# Designing a minibinder for a small heat shock protein-like chaperone

The target, a small heat shock protein-like molecular chaperone from unclassified Clostridia: MFQTQVAWPYQSSAVQRFIIPGGPAGVVIPKLDIYETQSQVVYILEVPGIDNDRLEVEIEGRNIRVSAPILNINPQEASYRYQERQKGQLFRIMEIVPDVDPDSVTANVRNGLLELRFKKLEDNRRGRKINVNILQ

The starting binder, 73 residues long: DDDLEVTMKFRSPDGRIIEIEVVLPKGYRAEAPRLLPKLYREIQRQIDRAARGEIDATNMSDIVSNALAALNQ

Here is the predicted structure of the unmutated complex.
């Protein structure tokens, strides 16, 4: 058994807090890509068939919580011959990557994709000059 | 009247204790006796699955999300 130090998912000294959905509806996890540019980190979530007007994106502490009802199609005077769409809530909790400004987030939904875009923090370990006030 | 906050503790694969706080909004407090024990068990299961490489989870947010989805299966 070859084992190195595993990057285990929990390394925080602070207790993480998770607000969960309470209702009876099932939960569907949207698929997620995260990419970065020189100045930004972008989360892309697949959110097909949701009620966009009830899409909620909330940041609490170090977490992003995405929640939306999946649209329920209730055809009138009809019966299903086949029905496999999952009903319930599209829901995912994601960690905010540490090198971004959480307050810079913008959220856009288009073509069944939710885009959460963050600006990267500047690297303060590069020196900068500090103005010195000389008091007489 | 308030949200229900519950501390849950889990064993990591390397033997450490993972502690999280789970919050059930106040409108759903009646669900707690049914939901929270199932969620506790499922979170531990997802931690174990992640350790075996069966899911692509790298943090507790991923674990909790996967656990919530699994409860509805």
């Amino acid at each position: 058994m070859f084992q190195t130090q595993v990057a285990w998912p929990y390394q925080s000294s602070a207790v993480q807090r998770f607000i969960i959905p309470g209702g009876p509806a099932g939960v569907v996890i949207p698929k997620l890509d995260i990419y970065e540019t020189q100045s930004q980190v972008v989360y892309i979530l697949e959110v097909p068939g949701i009620d966009n007007d009830r899409l909620e994106v909330e940041i609490e502490g170090r977490n992003i919580r995405v929640s939306a009802p999946i649209l329920n199609i209730n055809p009138q005077e009809a019966s299903y011959r086949y029905q496999e769409r999952q009903k319930g809530q599209l829901f995912r909790i994601m960690e905010i990557v540490p090198d971004v400004d959480p307050d810079s987030v913008t959220a856009n939904v288009r073509n069944g994709l939710l885009e959460l875009r963050f600006k990267k923090l500047e690297d303060n370990r590069r020196g900068r000059k500090i103005n010195v006030n000389i008091l007489q | 009247d308030d949200d229900l906050e519950v501390t849950m503790k889990f064993r990591s694969p390397d033997g450490r204790i993972i502690e999280i706080e789970v919050v059930l909004p106040k409108g759903y407090r009646a669900e707690a006796p049914r939901l929270l024990p199932k969620l506790y068990r499922e979170i531990q299961r997802q931690i174990d699955r992640a350790a075996r490489g069966e899911i692509d989870a790298t943090n507790m947010s991923d674990i909790v999300s996967n656990a919530l989805a699994a409860l509805n299966q």

The site centres on the target strand R17 to I19 and its flanking loops. The binder's second strand pairs with this stretch through backbone hydrogen bonds, while its second helix lies across target F18, V27, I29 and a strand running from F91 to E95. All structures and binding outcomes here come from prediction, not measurement.

Each variant is made from the running best and compared with it. Mutated positions always belong to the binder.

## The paired strand and its surroundings

Q: What happens with E to P at position 19 and I to L at position 20?

A: Predicted binding is greatly reduced. In the starting binder's second strand, E19 rests against target V15 and I20 against target F18. The variant cannot be placed reliably on the target, so its contacts are unknown. Proline lacks a backbone NH and may distort the strand, though its effect cannot be separated from that of the leucine.

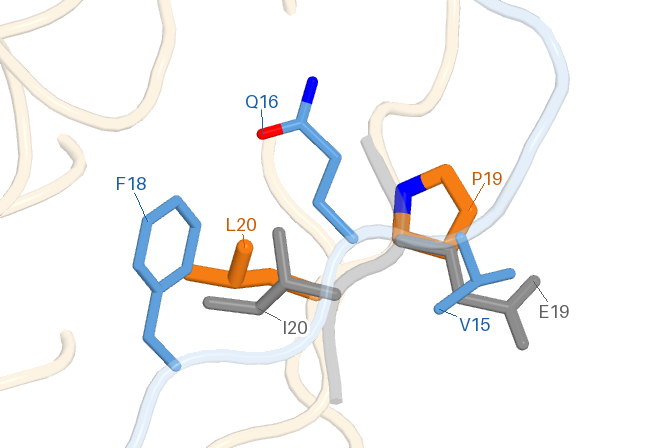
E to P at position 19 and I to L at position 20, with old side chains gray, new ones orange and target V15, Q16 and F18 blue. Here and below, any dashes link polar atoms that lie close in one sampled model; some don't hold up in repeat predictions, and the text doesn't count them.

Q: How does the binder fare with E to L at position 21 and A to K at position 50?

A: It is far inferior by the score, with no dependable binding arrangement. Binder E21 originally pairs its backbone with target Q16 and F18 and lies against R17, while A50 in the first helix meets target W8. Removing an acid beside arginine could be costly, as could putting a long, charged side chain in alanine's place.

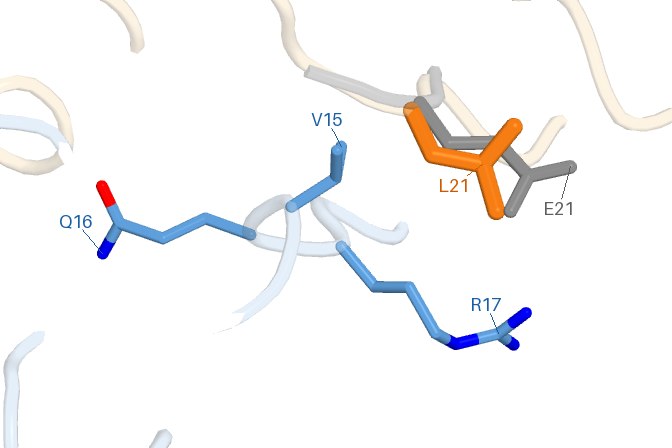
E to L at position 21, beside target V15, Q16 and R17.

## The face of the second helix

Q: What comes of A to F at position 51 with S to W at position 65?

A: The pair is predicted to be very harmful. Before the mutations, binder A51 in the first helix only grazes target W8, and S65 in the second hydrogen-bonds to the backbone of target I93. No convincing complex emerges afterwards, perhaps because there is too little room for one or both aromatic rings.

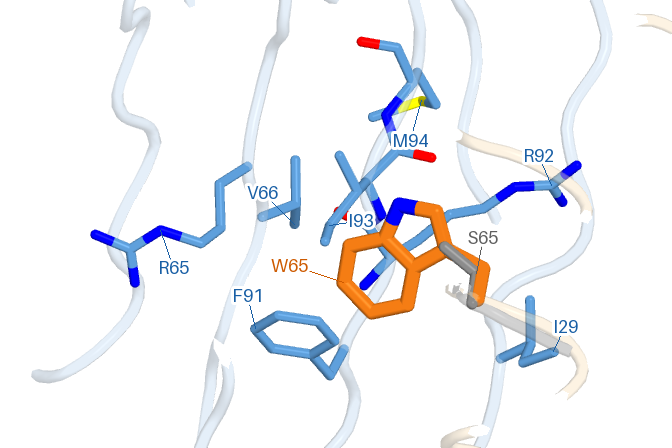
S to W at position 65, overlaid on the earlier design's pose near target I29 and F91 to M94.

Q: What about R to K at position 16 and M to F at position 60?

A: Predicted binding is sharply reduced, and the binder's placement becomes uncertain. Binder R16, in the second strand, has no lasting target contact, whereas M60 nestles against target Y10 and F18. A rigid ring may fit there less well than flexible methionine, but the lysine could also contribute.

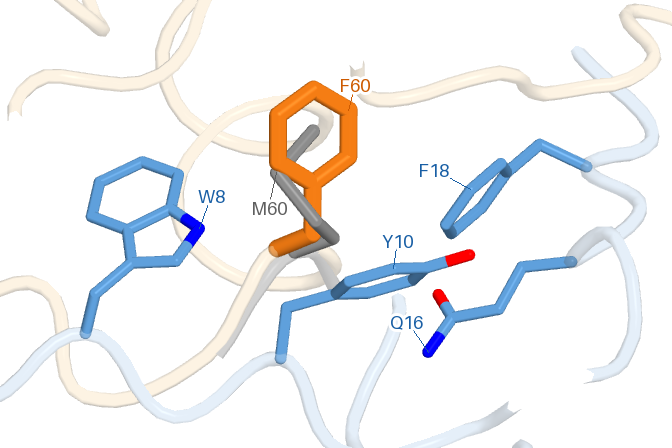
M to F at position 60, among target W8, Y10, Q16 and F18.

Q: How do D to P at position 56 and S to N at position 65 affect the design?

A: Predicted binding is greatly improved, and both mutations enter the running best. Binder N65 keeps the hydrogen bond to the target I93 backbone and adds packing against I29, R92 and I93, although binder S61 loses its contacts with target N63 and M94. Asparagine plausibly fills more space while remaining polar. Loop position 56 makes no steady contact before or after, but proline could stiffen the loop, so neither mutation earns sole credit.

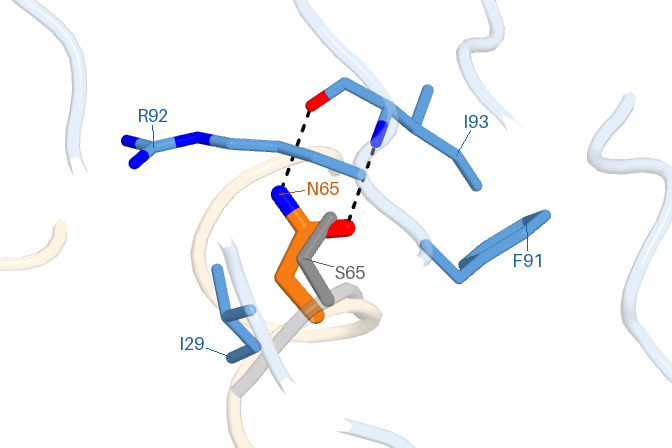
S to N at position 65, beside target I29, F91, R92 and I93.

## The second strand and the loop before it

Q: What follows from P to R at position 13 and V to K at position 23?

A: The variant is far inferior by the score and has no reliable docked position. In the running best, loop residue P13 touches target W8. Binder V23 sits against target R17 and I19, its backbone bonded to F18 and I20. Lysine would replace a good strand former and bring positive charge near target R17, a possible reason for the loss.

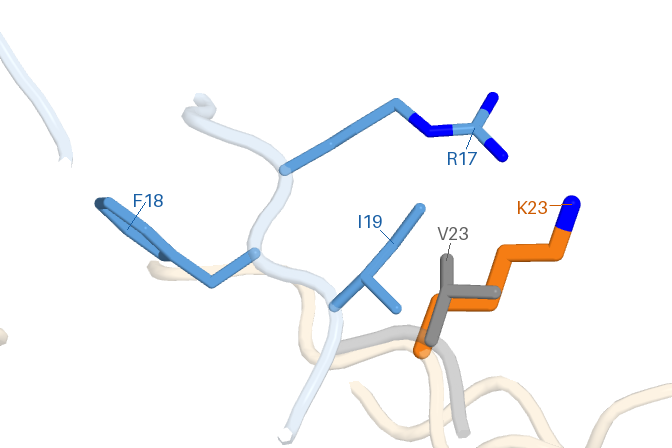
V to K at position 23, opposite target R17, F18 and I19.

Q: And P to A at position 13 with I to L at position 18?

A: Predicted binding is essentially unchanged, so the running best stays. Binder A13 gives up the contact with target W8, and strand position 18 shifts from target W8 and Q11 to P9 and Q11. Binder A50 replaces A51 against W8. This edge of the interface appears adaptable.

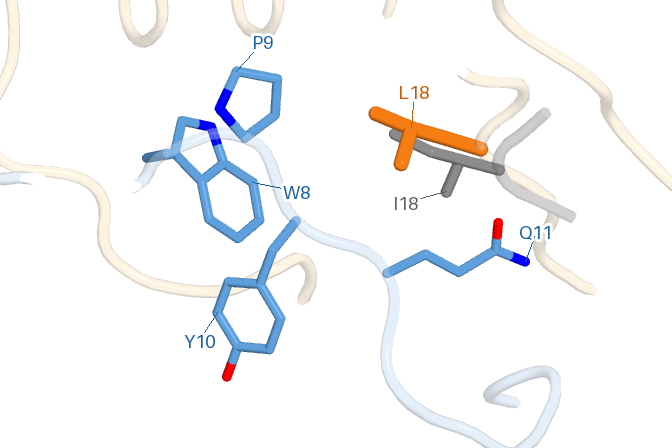
I to L at position 18, near target W8, P9, Y10 and Q11.

## The helix beside target I29

Q: What is the effect of R to A at position 16 and N to R at position 65?

A: Together they are predicted to be strongly harmful, leaving no trustworthy complex. Binder R16 has no steady target contact to lose, but N65 fits against target I29, R92 and I93. Arginine may be too long there, or be repelled by target R92. Both variants that replace binder R16 fare badly, however, so an indirect role for it remains possible.

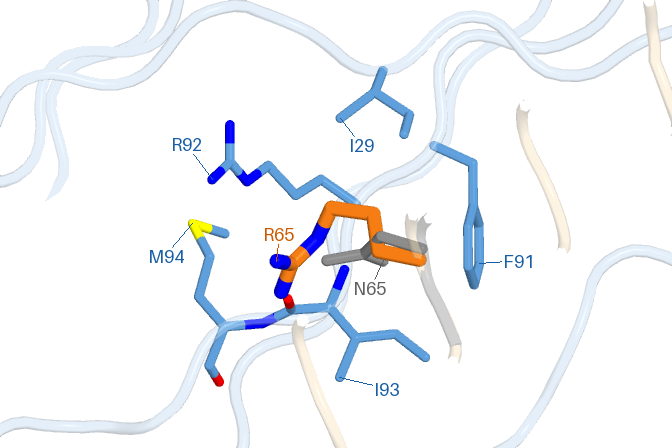
N to R at position 65, overlaid on the earlier design's pose beside target I29 and F91 to M94.

Q: How does a variant with D to V at position 14 and A to Y at position 69 compare?

A: It is much inferior by the score. Loop position 14 still makes no steady contact. Binder Y69 meets target I29 as alanine does, but neighbouring L68 loses target V27. The bulky ring may disturb how the helix sits, though this small contact change hardly explains so large a drop.

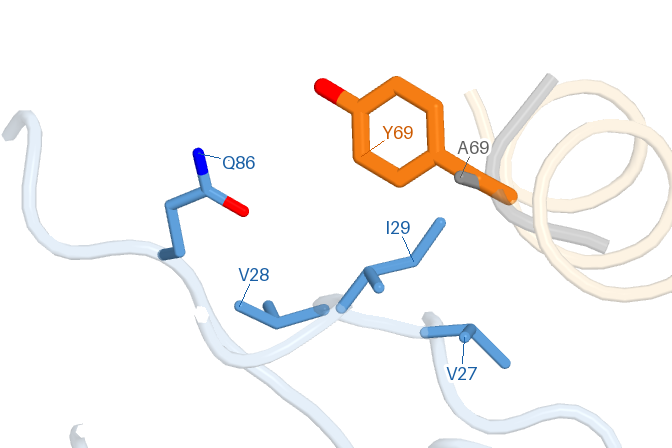
A to Y at position 69, near target V27, V28, I29 and Q86.

Q: What do A to P at position 50 and A to G at position 69 do?

A: They are predicted to be harmless, but are not carried forward. Binder P50 loses a faint contact with target W8, and G69 only brushes target V27 and I29. Elsewhere, binder L39, A51 and L68 lose packing, while Y28 reaches target P21, A57 makes a backbone hydrogen bond to target Y10, and D62 forms a salt bridge with target R92. These changes may cancel out.

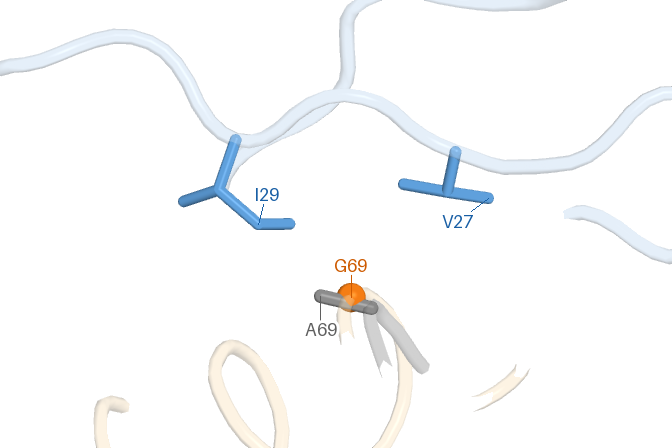
A to G at position 69, beside target V27 and I29.

Q: What results from I to L at position 20 and N to V at position 65?

A: Predicted binding is heavily reduced, and the new contacts cannot be established. Valine's side chain cannot make the hydrogen bond that binder N65 offers target I93, and it suits helices poorly. Yet leucine at position 20, where isoleucine meets target F18, also appears in an earlier losing variant, so either mutation could be responsible.

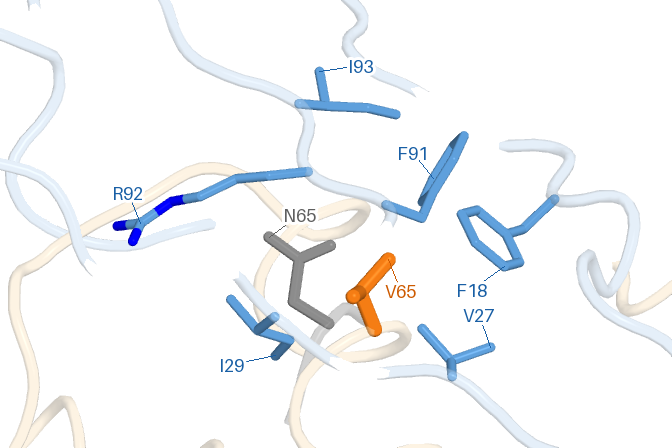
N to V at position 65, among target F18, V27, I29 and F91 to I93.

## Along target Q16 to I20

Q: What happens with V to L at position 23 and L to V at position 24?

A: The swap is predicted to be very harmful, with no clear binding arrangement. In the running best, V23 lies on target R17 and I19, and L24 on target I20. Both positions stay hydrophobic, which suggests that side-chain length and branching matter along this strand.

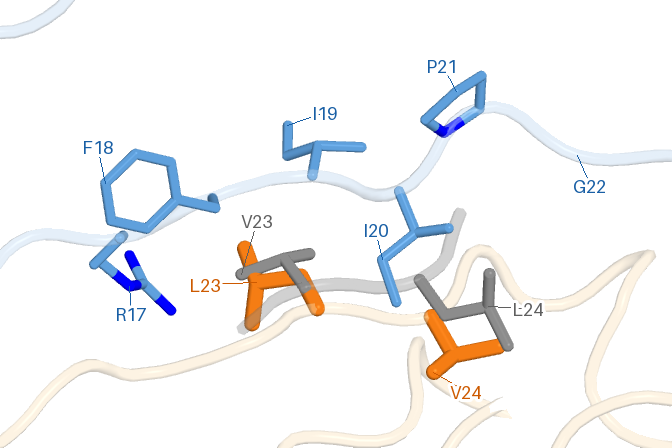
V to L at position 23 and L to V at position 24, along target R17 to G22.

Q: How about I to K at position 18 and E to S at position 21?

A: Predicted binding is about unchanged, and the running best is retained. Binder S21 preserves the backbone bonds to target Q16 and F18 and still touches R17, so glutamate seems dispensable here. Binder K18 has no steady partner, and P13, I47 and A51 all leave target W8, implying that W8 contributes little.

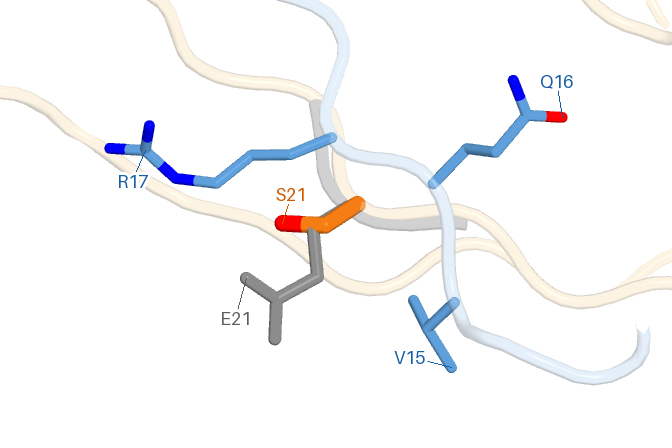
E to S at position 21, beside target V15, Q16 and R17.

## Around the target loop from I20 to V27

Q: What comes of E to I at position 54 and L to F at position 68?

A: By the score this variant is far inferior, and its position on the target is unresolved. Binder E54 is a loop residue without steady target contact, while L68 fits among target I20, P21, V27 and F91. That hydrophobic pocket may be too tight for phenylalanine, although the loop mutation cannot be ruled out.

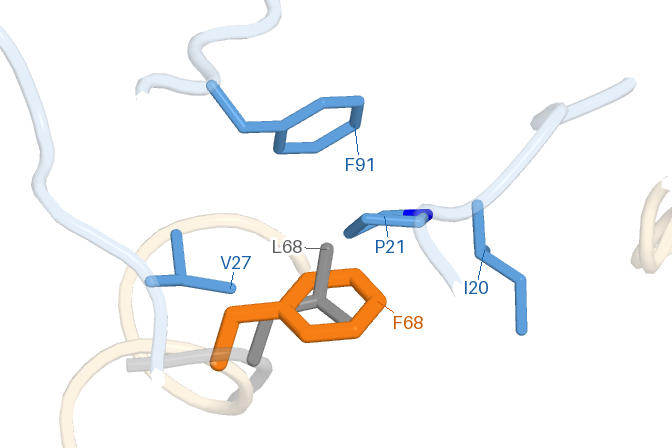
L to F at position 68, among target I20, P21, V27 and F91.

Q: How does the design respond to D to M at position 14 and L to I at position 39?

A: Predicted binding is reduced. In the first helix, L39 packs against target I20, which I39 scarcely reaches. Binder P25 also loses target I19, and A51 loses target W8. Altered branching may loosen the packing. Position 14 remains without steady contact, but both variants that make it hydrophobic do worse, so it may share the blame.

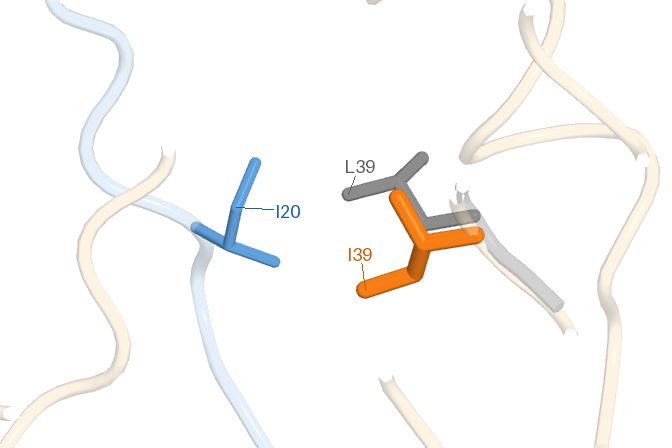
L to I at position 39, next to target I20.

Q: What is the effect of Y to F at position 28 and I to H at position 63?

A: The pair is predicted to be helpful and joins the running best. Binder F28, in a loop, covers target G22 and G23 as tyrosine does, suggesting that the hydroxyl is unnecessary. Position 63, in the second helix, has no steady target contact with either side chain. Binder S61 gains target F18, while P13, I18 and I47 lose target W8. The helix may settle differently, but the contacts do not reveal which mutation helps.

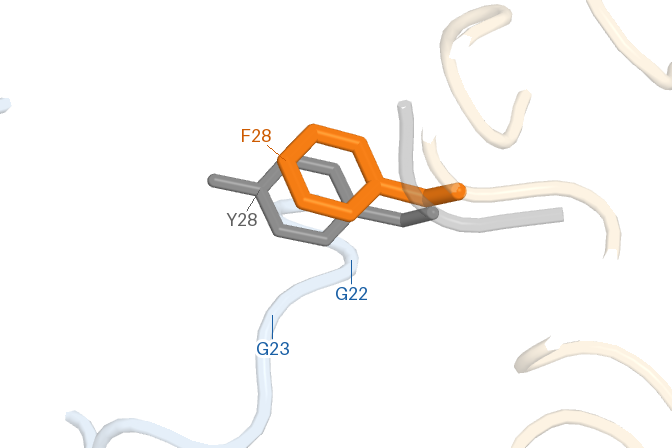
Y to F at position 28, beside target G22 and G23.

## The whole interface

The best design overall: DDDLEVTMKFRSPDGRIIEIEVVLPKGFRAEAPRLLPKLYREIQRQIDRAARGEIPATNMSDHVNNALAALNQ

It carries D to P at position 56, S to N at position 65, Y to F at position 28 and I to H at position 63. It is far superior to the start by the score, and its interface is predicted with confidence.

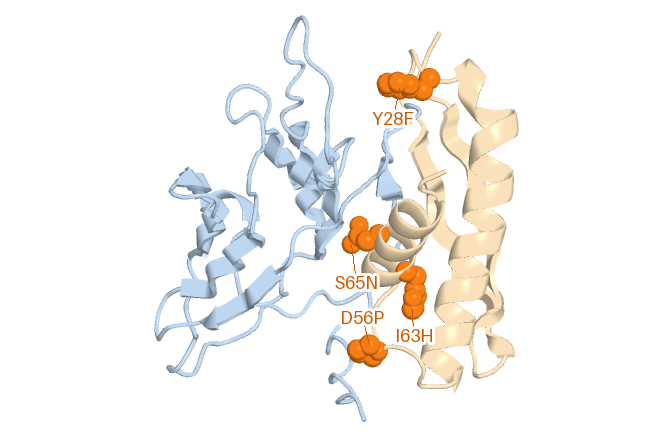
The final complex, with the target pale blue, the binder pale orange and side chains that differ from the start as orange spheres.

The predictions favor a binder strand whose positions 21 and 23 pair through the backbone with target Q16, F18 and I20. Position 21 accepts glutamate or serine, while hydrophobic I20, V22, V23 and L24 on the binder supply the packing. Nearby, the favored binder has leucine at 39 against target I20 and an aromatic ring at 28 over the target's two glycines.

On the second helix, they favor M60 and V64 against target F18, leucine at 68 in the hydrophobic pocket, and a small residue at 69. Position 65 suits a compact polar side chain that bonds to the target I93 backbone, with asparagine in the best design. That design also has salt bridges from binder E5 and E21 to target R17, and from D62 to target R92. Contacts with target W8 appear optional.

Because the mutations come in pairs, the cautions are inferences: avoid proline or reshaped hydrophobic side chains in the paired strand, positive charge facing target R17 or R92, and large rings at binder positions 60, 65, 68 and 69.